A minibinder against a Prevotella recombinase zinc beta ribbon protein

The starting design was a 77-residue helical minibinder that lay with its first and third helices against the target, a recombinase zinc beta ribbon domain-containing protein from Prevotella (possibly one domain of it). The structures and binding effects described here, however plausible, were computed and not measured.

Target sequence: MELIEETNPIARKDYICDLCGRIISKGQRYRRQFIRDDSSEVWSFKGHEECCELTSIIDFSDYYEGVDCDAFEESIINYVQEYHQGAEDIIKVALQNRNYYGLVKMILAELKEKGIKHIKLIG

Starting binder: NSKELEELKEEERAISLLILLMFALYLMMKKGASVEEIKKIKKGFEEAKKKEKNENVRKSLQIVIDMLEKYIKKKEQ

On the binder's first helix, K9 and E12 formed salt bridges with target D14 and R22, while I15 and S16 met target N99. Further along, I19, L20, M22, F23 and Y26 covered a largely nonpolar target surface that included I90, V93, L103 and M106. The third helix added S60, I63, M67 and K70, facing the target stretch from D89 to N97. Each design below was made from the best one so far, the incumbent, and compared with it.

Design 1 was K9N+Y26M. K9 had paired with target D14, and Y26 had hydrogen-bonded to target H84 while resting on G86 and A87. Predicted binding was reduced. N9 bonded to target S25 instead, and M26 touched target H84, A87 and I90 with no hydrogen bond. Losing either the charge pair or the tyrosine could have been responsible.

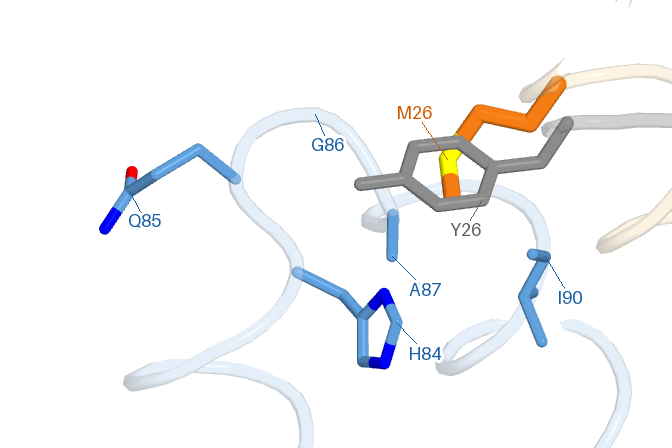
Y26M beside target H84, G86, A87 and I90, with the old side chain gray, the new one orange and target residues blue. In every panel, a dashed line is a polar contact in that particular model; a bond that most other predictions lack is treated as absent in the text.

In design 2, E12T+S60N, the changes replaced a glutamate that held target R22 and the I23 backbone, and a serine bonded to target Q96 and N97. The predicted effect was negative. T12 kept only its backbone bond to target N99, and N60 bonded to N97 alone. Threonine, short and neutral, probably could not stand in for glutamate, though N60 may have contributed.

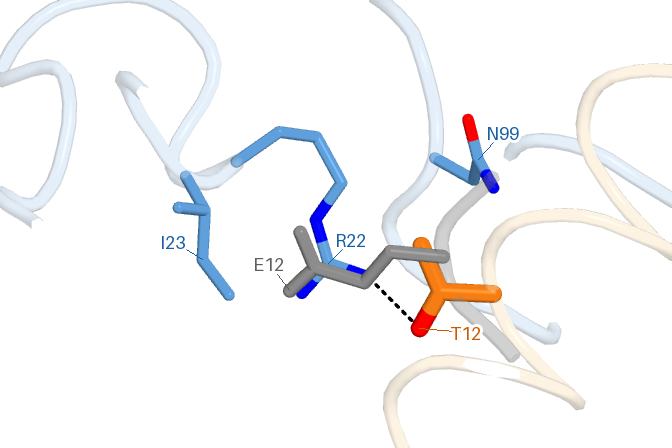
E12T with target R22, I23 and N99.

Design 3, L17D+L27K, put charges in place of two leucines that had no consistent contact with the target. Predicted binding was improved, and this became the incumbent. K27 formed a salt bridge with target E110, D17 still had no regular partner, and binder Y26 lost its hydrogen bond to target H84. The new charge pair was a plausible reason, but the two changes were not tested separately.

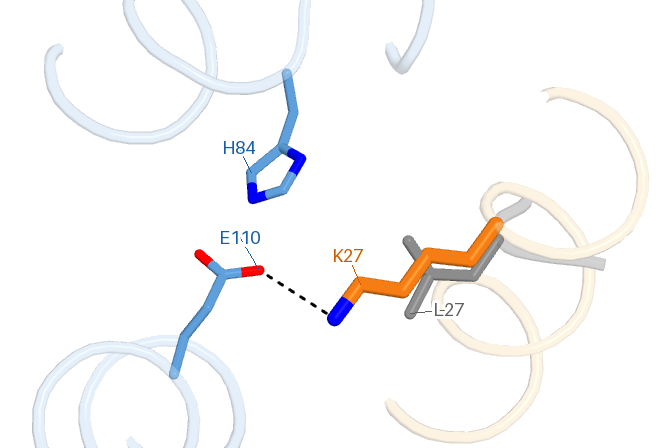
L27K near target H84 and E110.

F23M+Y26F made up design 4. F23 had sat among target V80, H84, I90, L103 and M106, and Y26 had bonded to the target's Q85 backbone. Predicted binding was essentially unchanged, so the incumbent stayed. M23 still reached target H84, I90 and M106, and F26 kept the ring contacts without the hydrogen bond, suggesting that enough nonpolar contact survived.

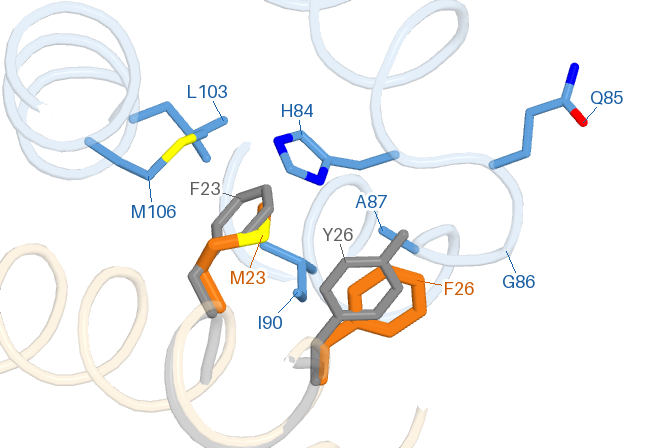
F23M+Y26F among target H84, Q85, I90, L103 and M106.

Design 5 carried L20D+M22I. L20 had lain against target G102, K105 and M106, and M22 against target D89, I90 and V93. By the model, it was far less likely to bind. The binder could not be placed reliably, so no new contacts could be read. Burying a carboxylate may have been costly, as may swapping flexible methionine for branched isoleucine.

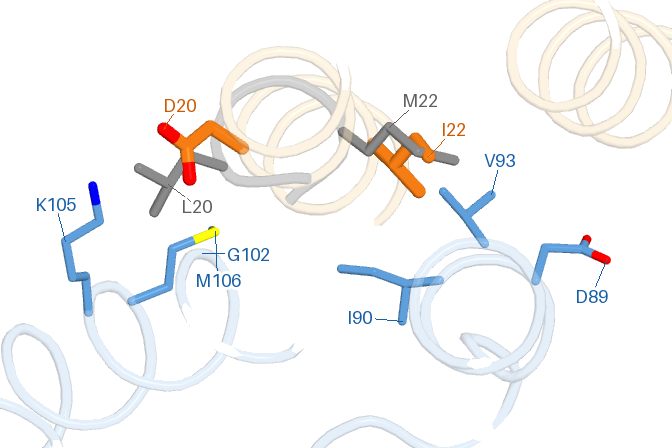
L20D+M22I with target D89, I90, V93, G102, K105 and M106.

Design 6, S16T+F23M, altered the serine bonded to target N99 and the phenylalanine lodged between target H84 and M106. The pair was predicted to boost binding and was carried forward. T16 kept the bond and also touched target Y101, M23 retained all the old partners except V80, and binder Y26 gained a bond to the target's H84 backbone. Since F23M had been part of a neutral pair in design 4, threonine's added methyl group may have mattered more, although it was not isolated.

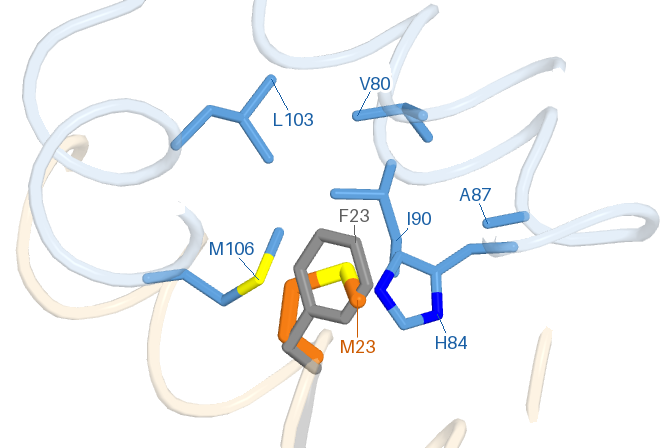
F23M amid target V80, H84, I90, L103 and M106.

Next came design 7, I19V+K30Q. I19 had nestled against target V93, A94, G102 and L103, whereas K30 only grazed target Q85. The predicted effect was about neutral, and neither change was kept. V19 lost only A94, and Q30 remained marginal. A slightly smaller nonpolar residue apparently served at position 19.

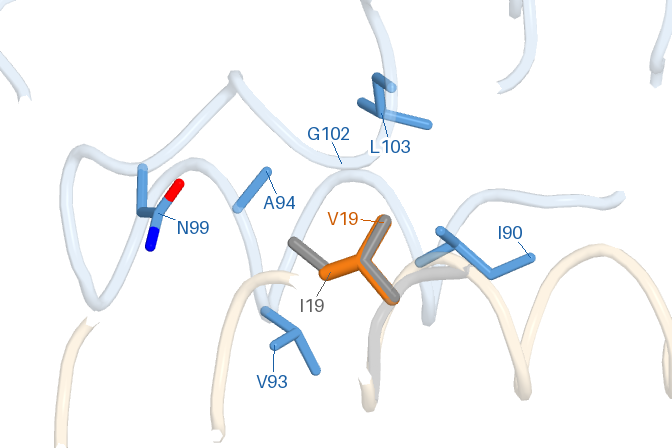
I19V facing target V93, A94, G102 and L103.

In design 8, K9R+S60L, the old lysine had touched target I23 and paired with D14, and the old serine had bonded to target N97. The changes were predicted to diminish binding. R9 preserved the salt bridge but not the packing, and L60 merely brushed target V93. Removing the serine's hydrogen bond was one likely cost, and binder E12, I19 and M22 also lost contacts.

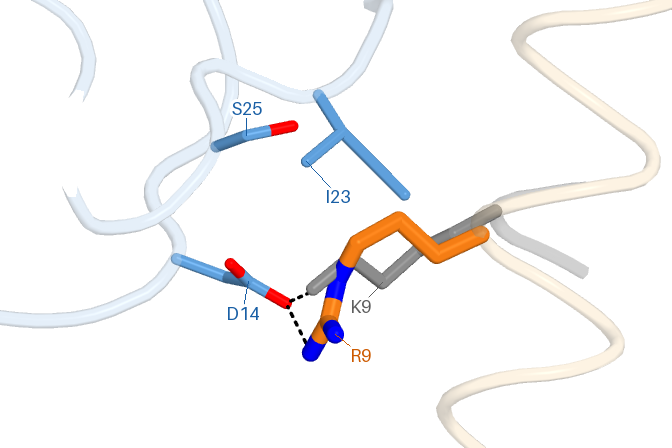
K9R beside target D14, I23 and S25.

Design 9 was L20F+M22E, at the leucine over target G102, K105 and M106 and the methionine beside target D89, I90 and V93. Predicted binding was greatly reduced. The binder shifted, F20 traded target G102 for A109, and binder E12 let go of target I23. E22 lay close to target D89, so repulsion between the acids was a likely factor, perhaps compounded by the bulkier ring.

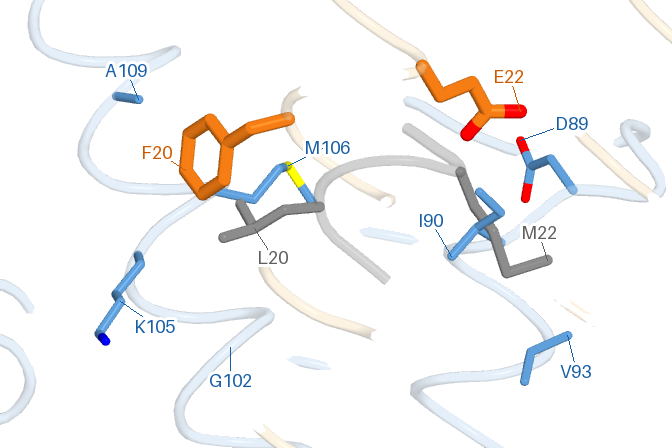
L20F+M22E with target D89, I90, K105, M106 and A109.

Design 10 changed the third helix with I63T+K70H. I63 had contacted target D89, K92 and V93, and K70 had formed a salt bridge with D89. Predicted binding stayed about level, and the incumbent remained. T63 lost K92, and H70 had no lasting target contact, which suggested that this salt bridge contributed little.

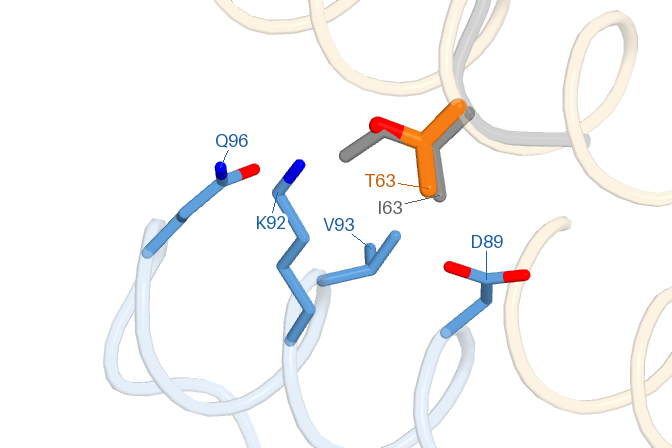
I63T near target D89, K92 and V93.

In design 11, I15N+T16H, the isoleucine had leaned on target N97 and N99, and the threonine had engaged target N99 and Y101. The pair was predicted to destabilize the complex severely. N15 touched only N99, while H16 met target G102 and made no hydrogen bond. Binder I19 and L20 also lost contacts, so the changes seemed to disturb the seating of the helix.

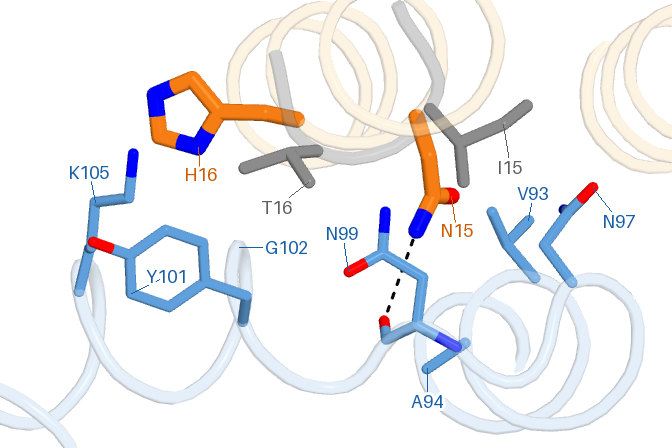
I15N+T16H with target N97, N99, Y101 and G102.

Design 12, L5Y+I15N, replaced a leucine that scarcely reached target D14 and, again, the isoleucine on target N97 and N99. The predicted effect was strongly negative. This came despite new hydrogen bonds from Y5 to target D14 and from N15 to target N97. With I15N shared by two poor designs, the loss of nonpolar bulk there was a reasonable suspect.

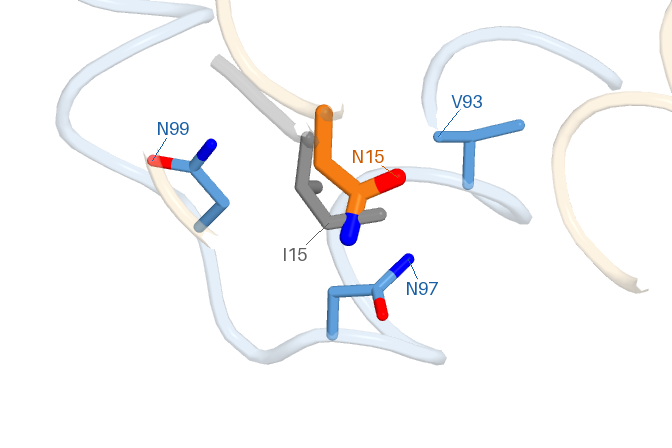
I15N beside target V93, N97 and N99.

Design 13 combined E12M+N56Y. E12 had gripped target R22 and the I23 backbone, while N56 sat at the fringe of target Q96 and N97. It was much less likely to bind, by the model. M12 still lay against R22 and I23 but made neither the salt bridge nor the side-chain hydrogen bond, and Y56 stayed peripheral. As in design 2, the carboxylate appeared hard to replace.

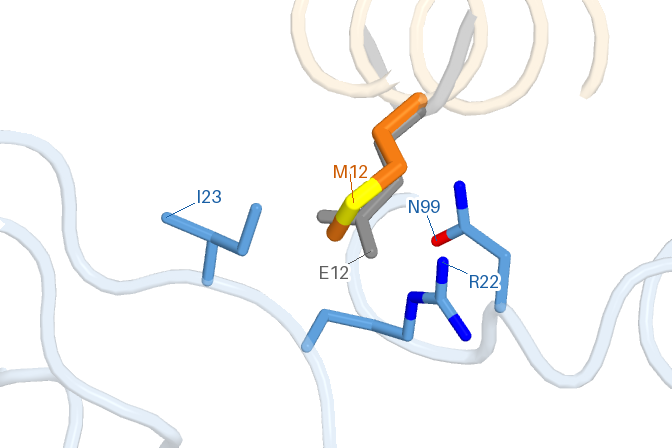
E12M against target R22, I23 and N99.

In design 14, M22W+M23Y, rings replaced two methionines, the first on target D89, I90 and V93 and the second on target H84, I90, L103 and M106. Predicted binding was sharply reduced. W22 met target I90 and I91, and Y23 bonded to target E110 and E113, keeping only M106 of its old partners. Binder E12 lost target I23, so the added bulk may have displaced the helix.

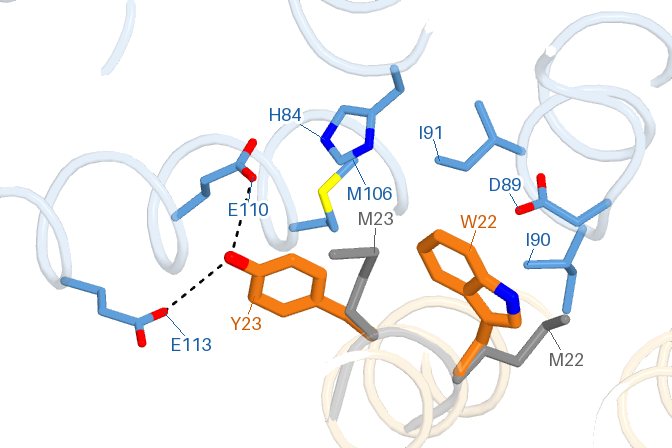
M22W+M23Y near target I90, I91, M106, E110 and E113, with the old binder laid onto the new pose.

Design 15 was T16N+K59R. T16 had bonded to target N99 and touched Y101, and K59 had skimmed target Q96. The changes were predicted to diminish binding. N16 nevertheless kept both partners and added a bond to the target's G102 backbone, while R59 stayed marginal. The contacts gave no clear explanation, although binder M23 and Y26 lost some packing.

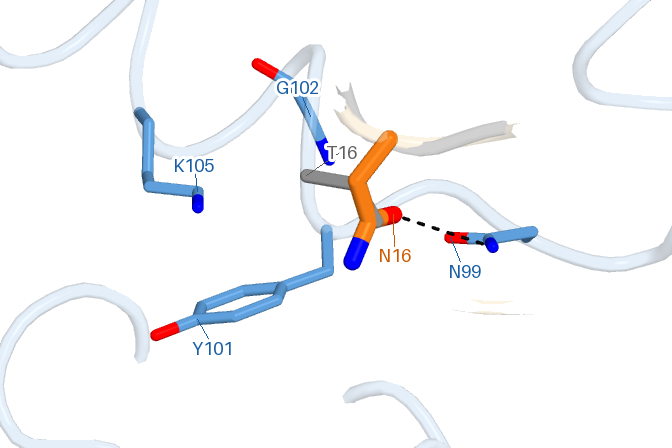
T16N with target N99, Y101 and G102.

Design 16, K9L+T16L, put leucines in place of the lysine paired with target D14 and the threonine bonded to target N99. The predicted effect was large and negative. L9 touched only target I23 and L16 only target Y101, and binder L20 came away from target K105 and M106. Nonpolar contact apparently could not make up for the lost polar interactions.

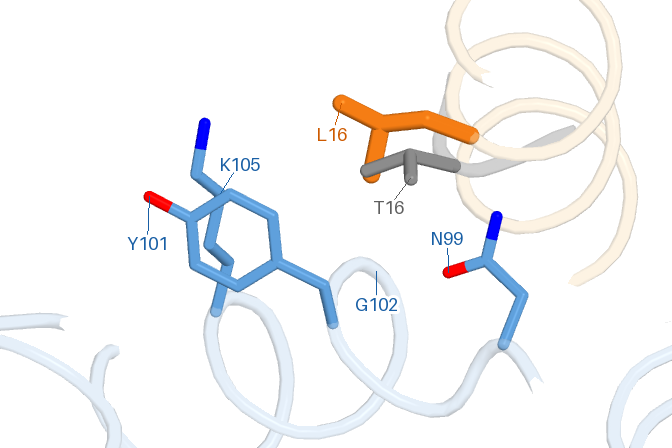
T16L near target N99, Y101 and K105.

S60Y+K70H, design 17, replaced the serine bonded to target N97 and the lysine paired with target D89. It was predicted to destabilize the complex greatly. Y60 lay on target V93 and N97 without a hydrogen bond, and H70 found no steady partner. Because K70H had been tolerated in design 10, the tyrosine was the likelier cause, perhaps too large for this spot, like leucine in design 8.

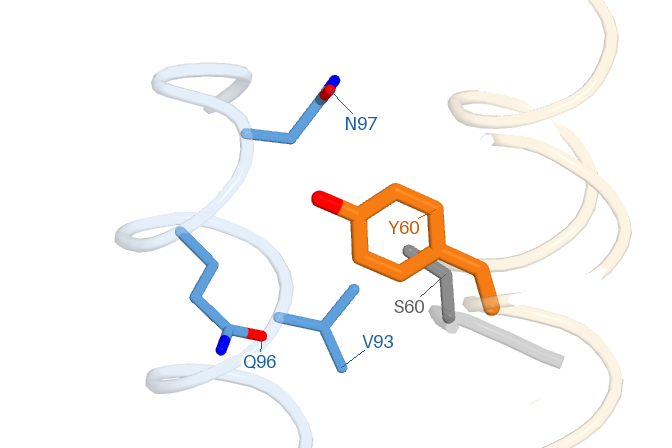
S60Y beside target V93, Q96 and N97.

Design 18 was I15K+I19T, affecting one isoleucine on target N97 and N99 and another on target V93, A94, G102 and L103. The model made it far less likely to bind. No dependable bound arrangement emerged. Presumably a charge and a hydroxyl were poor substitutes for nonpolar groups in the middle of the interface.

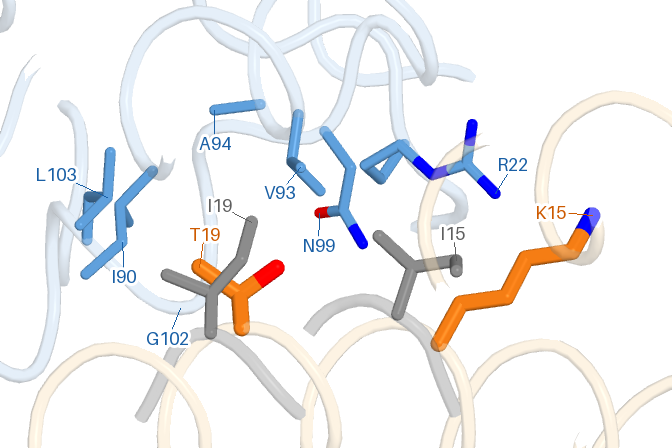
I15K+I19T with target V93, A94, N99, G102 and L103.

In design 19, L8K+K27Y, the leucine had lacked a regular target partner and the lysine had paired with target E110. Predicted binding was about the same, and the changes were not kept. K8 also lacked a partner, while Y27 hydrogen-bonded to E110 and rested on target H84, possibly offsetting the lost salt bridge.

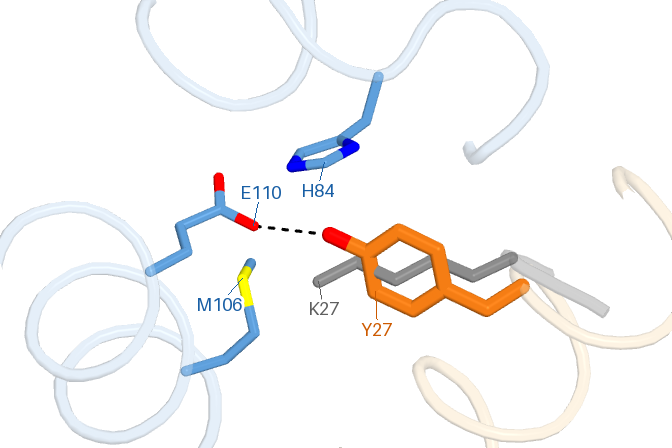
K27Y with target H84, M106 and E110.

The best overall was design 6, which carried S16T+L17D+F23M+L27K. Its predicted binding was greatly improved over the start, and its interface was modelled with confidence.

Final binder: NSKELEELKEEERAITDLILLMMALYKMMKKGASVEEIKKIKKGFEEAKKKEKNENVRKSLQIVIDMLEKYIKKKEQ

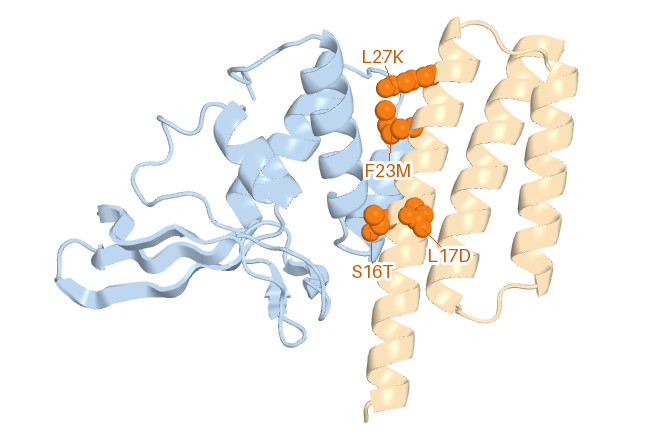
The whole final complex, with the target pale blue, the binder pale orange and the side chains that differ from the start as orange spheres.

The predictions favored a first helix with a nonpolar middle and charged residues toward either end. Binder I15, I19, L20, M22 and M23 formed the middle, where medium-sized hydrophobic side chains suited the target surface around I90, V93, L103 and M106, and an aromatic ring at binder position 26 covered the target's H84 loop. At one end, the predictions preferred lysine at 9 for target D14 and glutamate at 12 for target R22 and the I23 backbone. At the other, they preferred a residue at 27 able to engage target E110, either lysine or tyrosine. Small hydroxyl-bearing residues did best at binder positions 16 and 60, facing target N99 and N97, while positions 63 and 70 seemed more forgiving.

Because the changes came in pairs, these single-position preferences were inferences. The predictions disfavored polar or charged residues in the nonpolar middle, including an acid beside target D89, as well as large rings at both 22 and 23, larger side chains at 16 or 60, and loss of the charges at 9 and 12.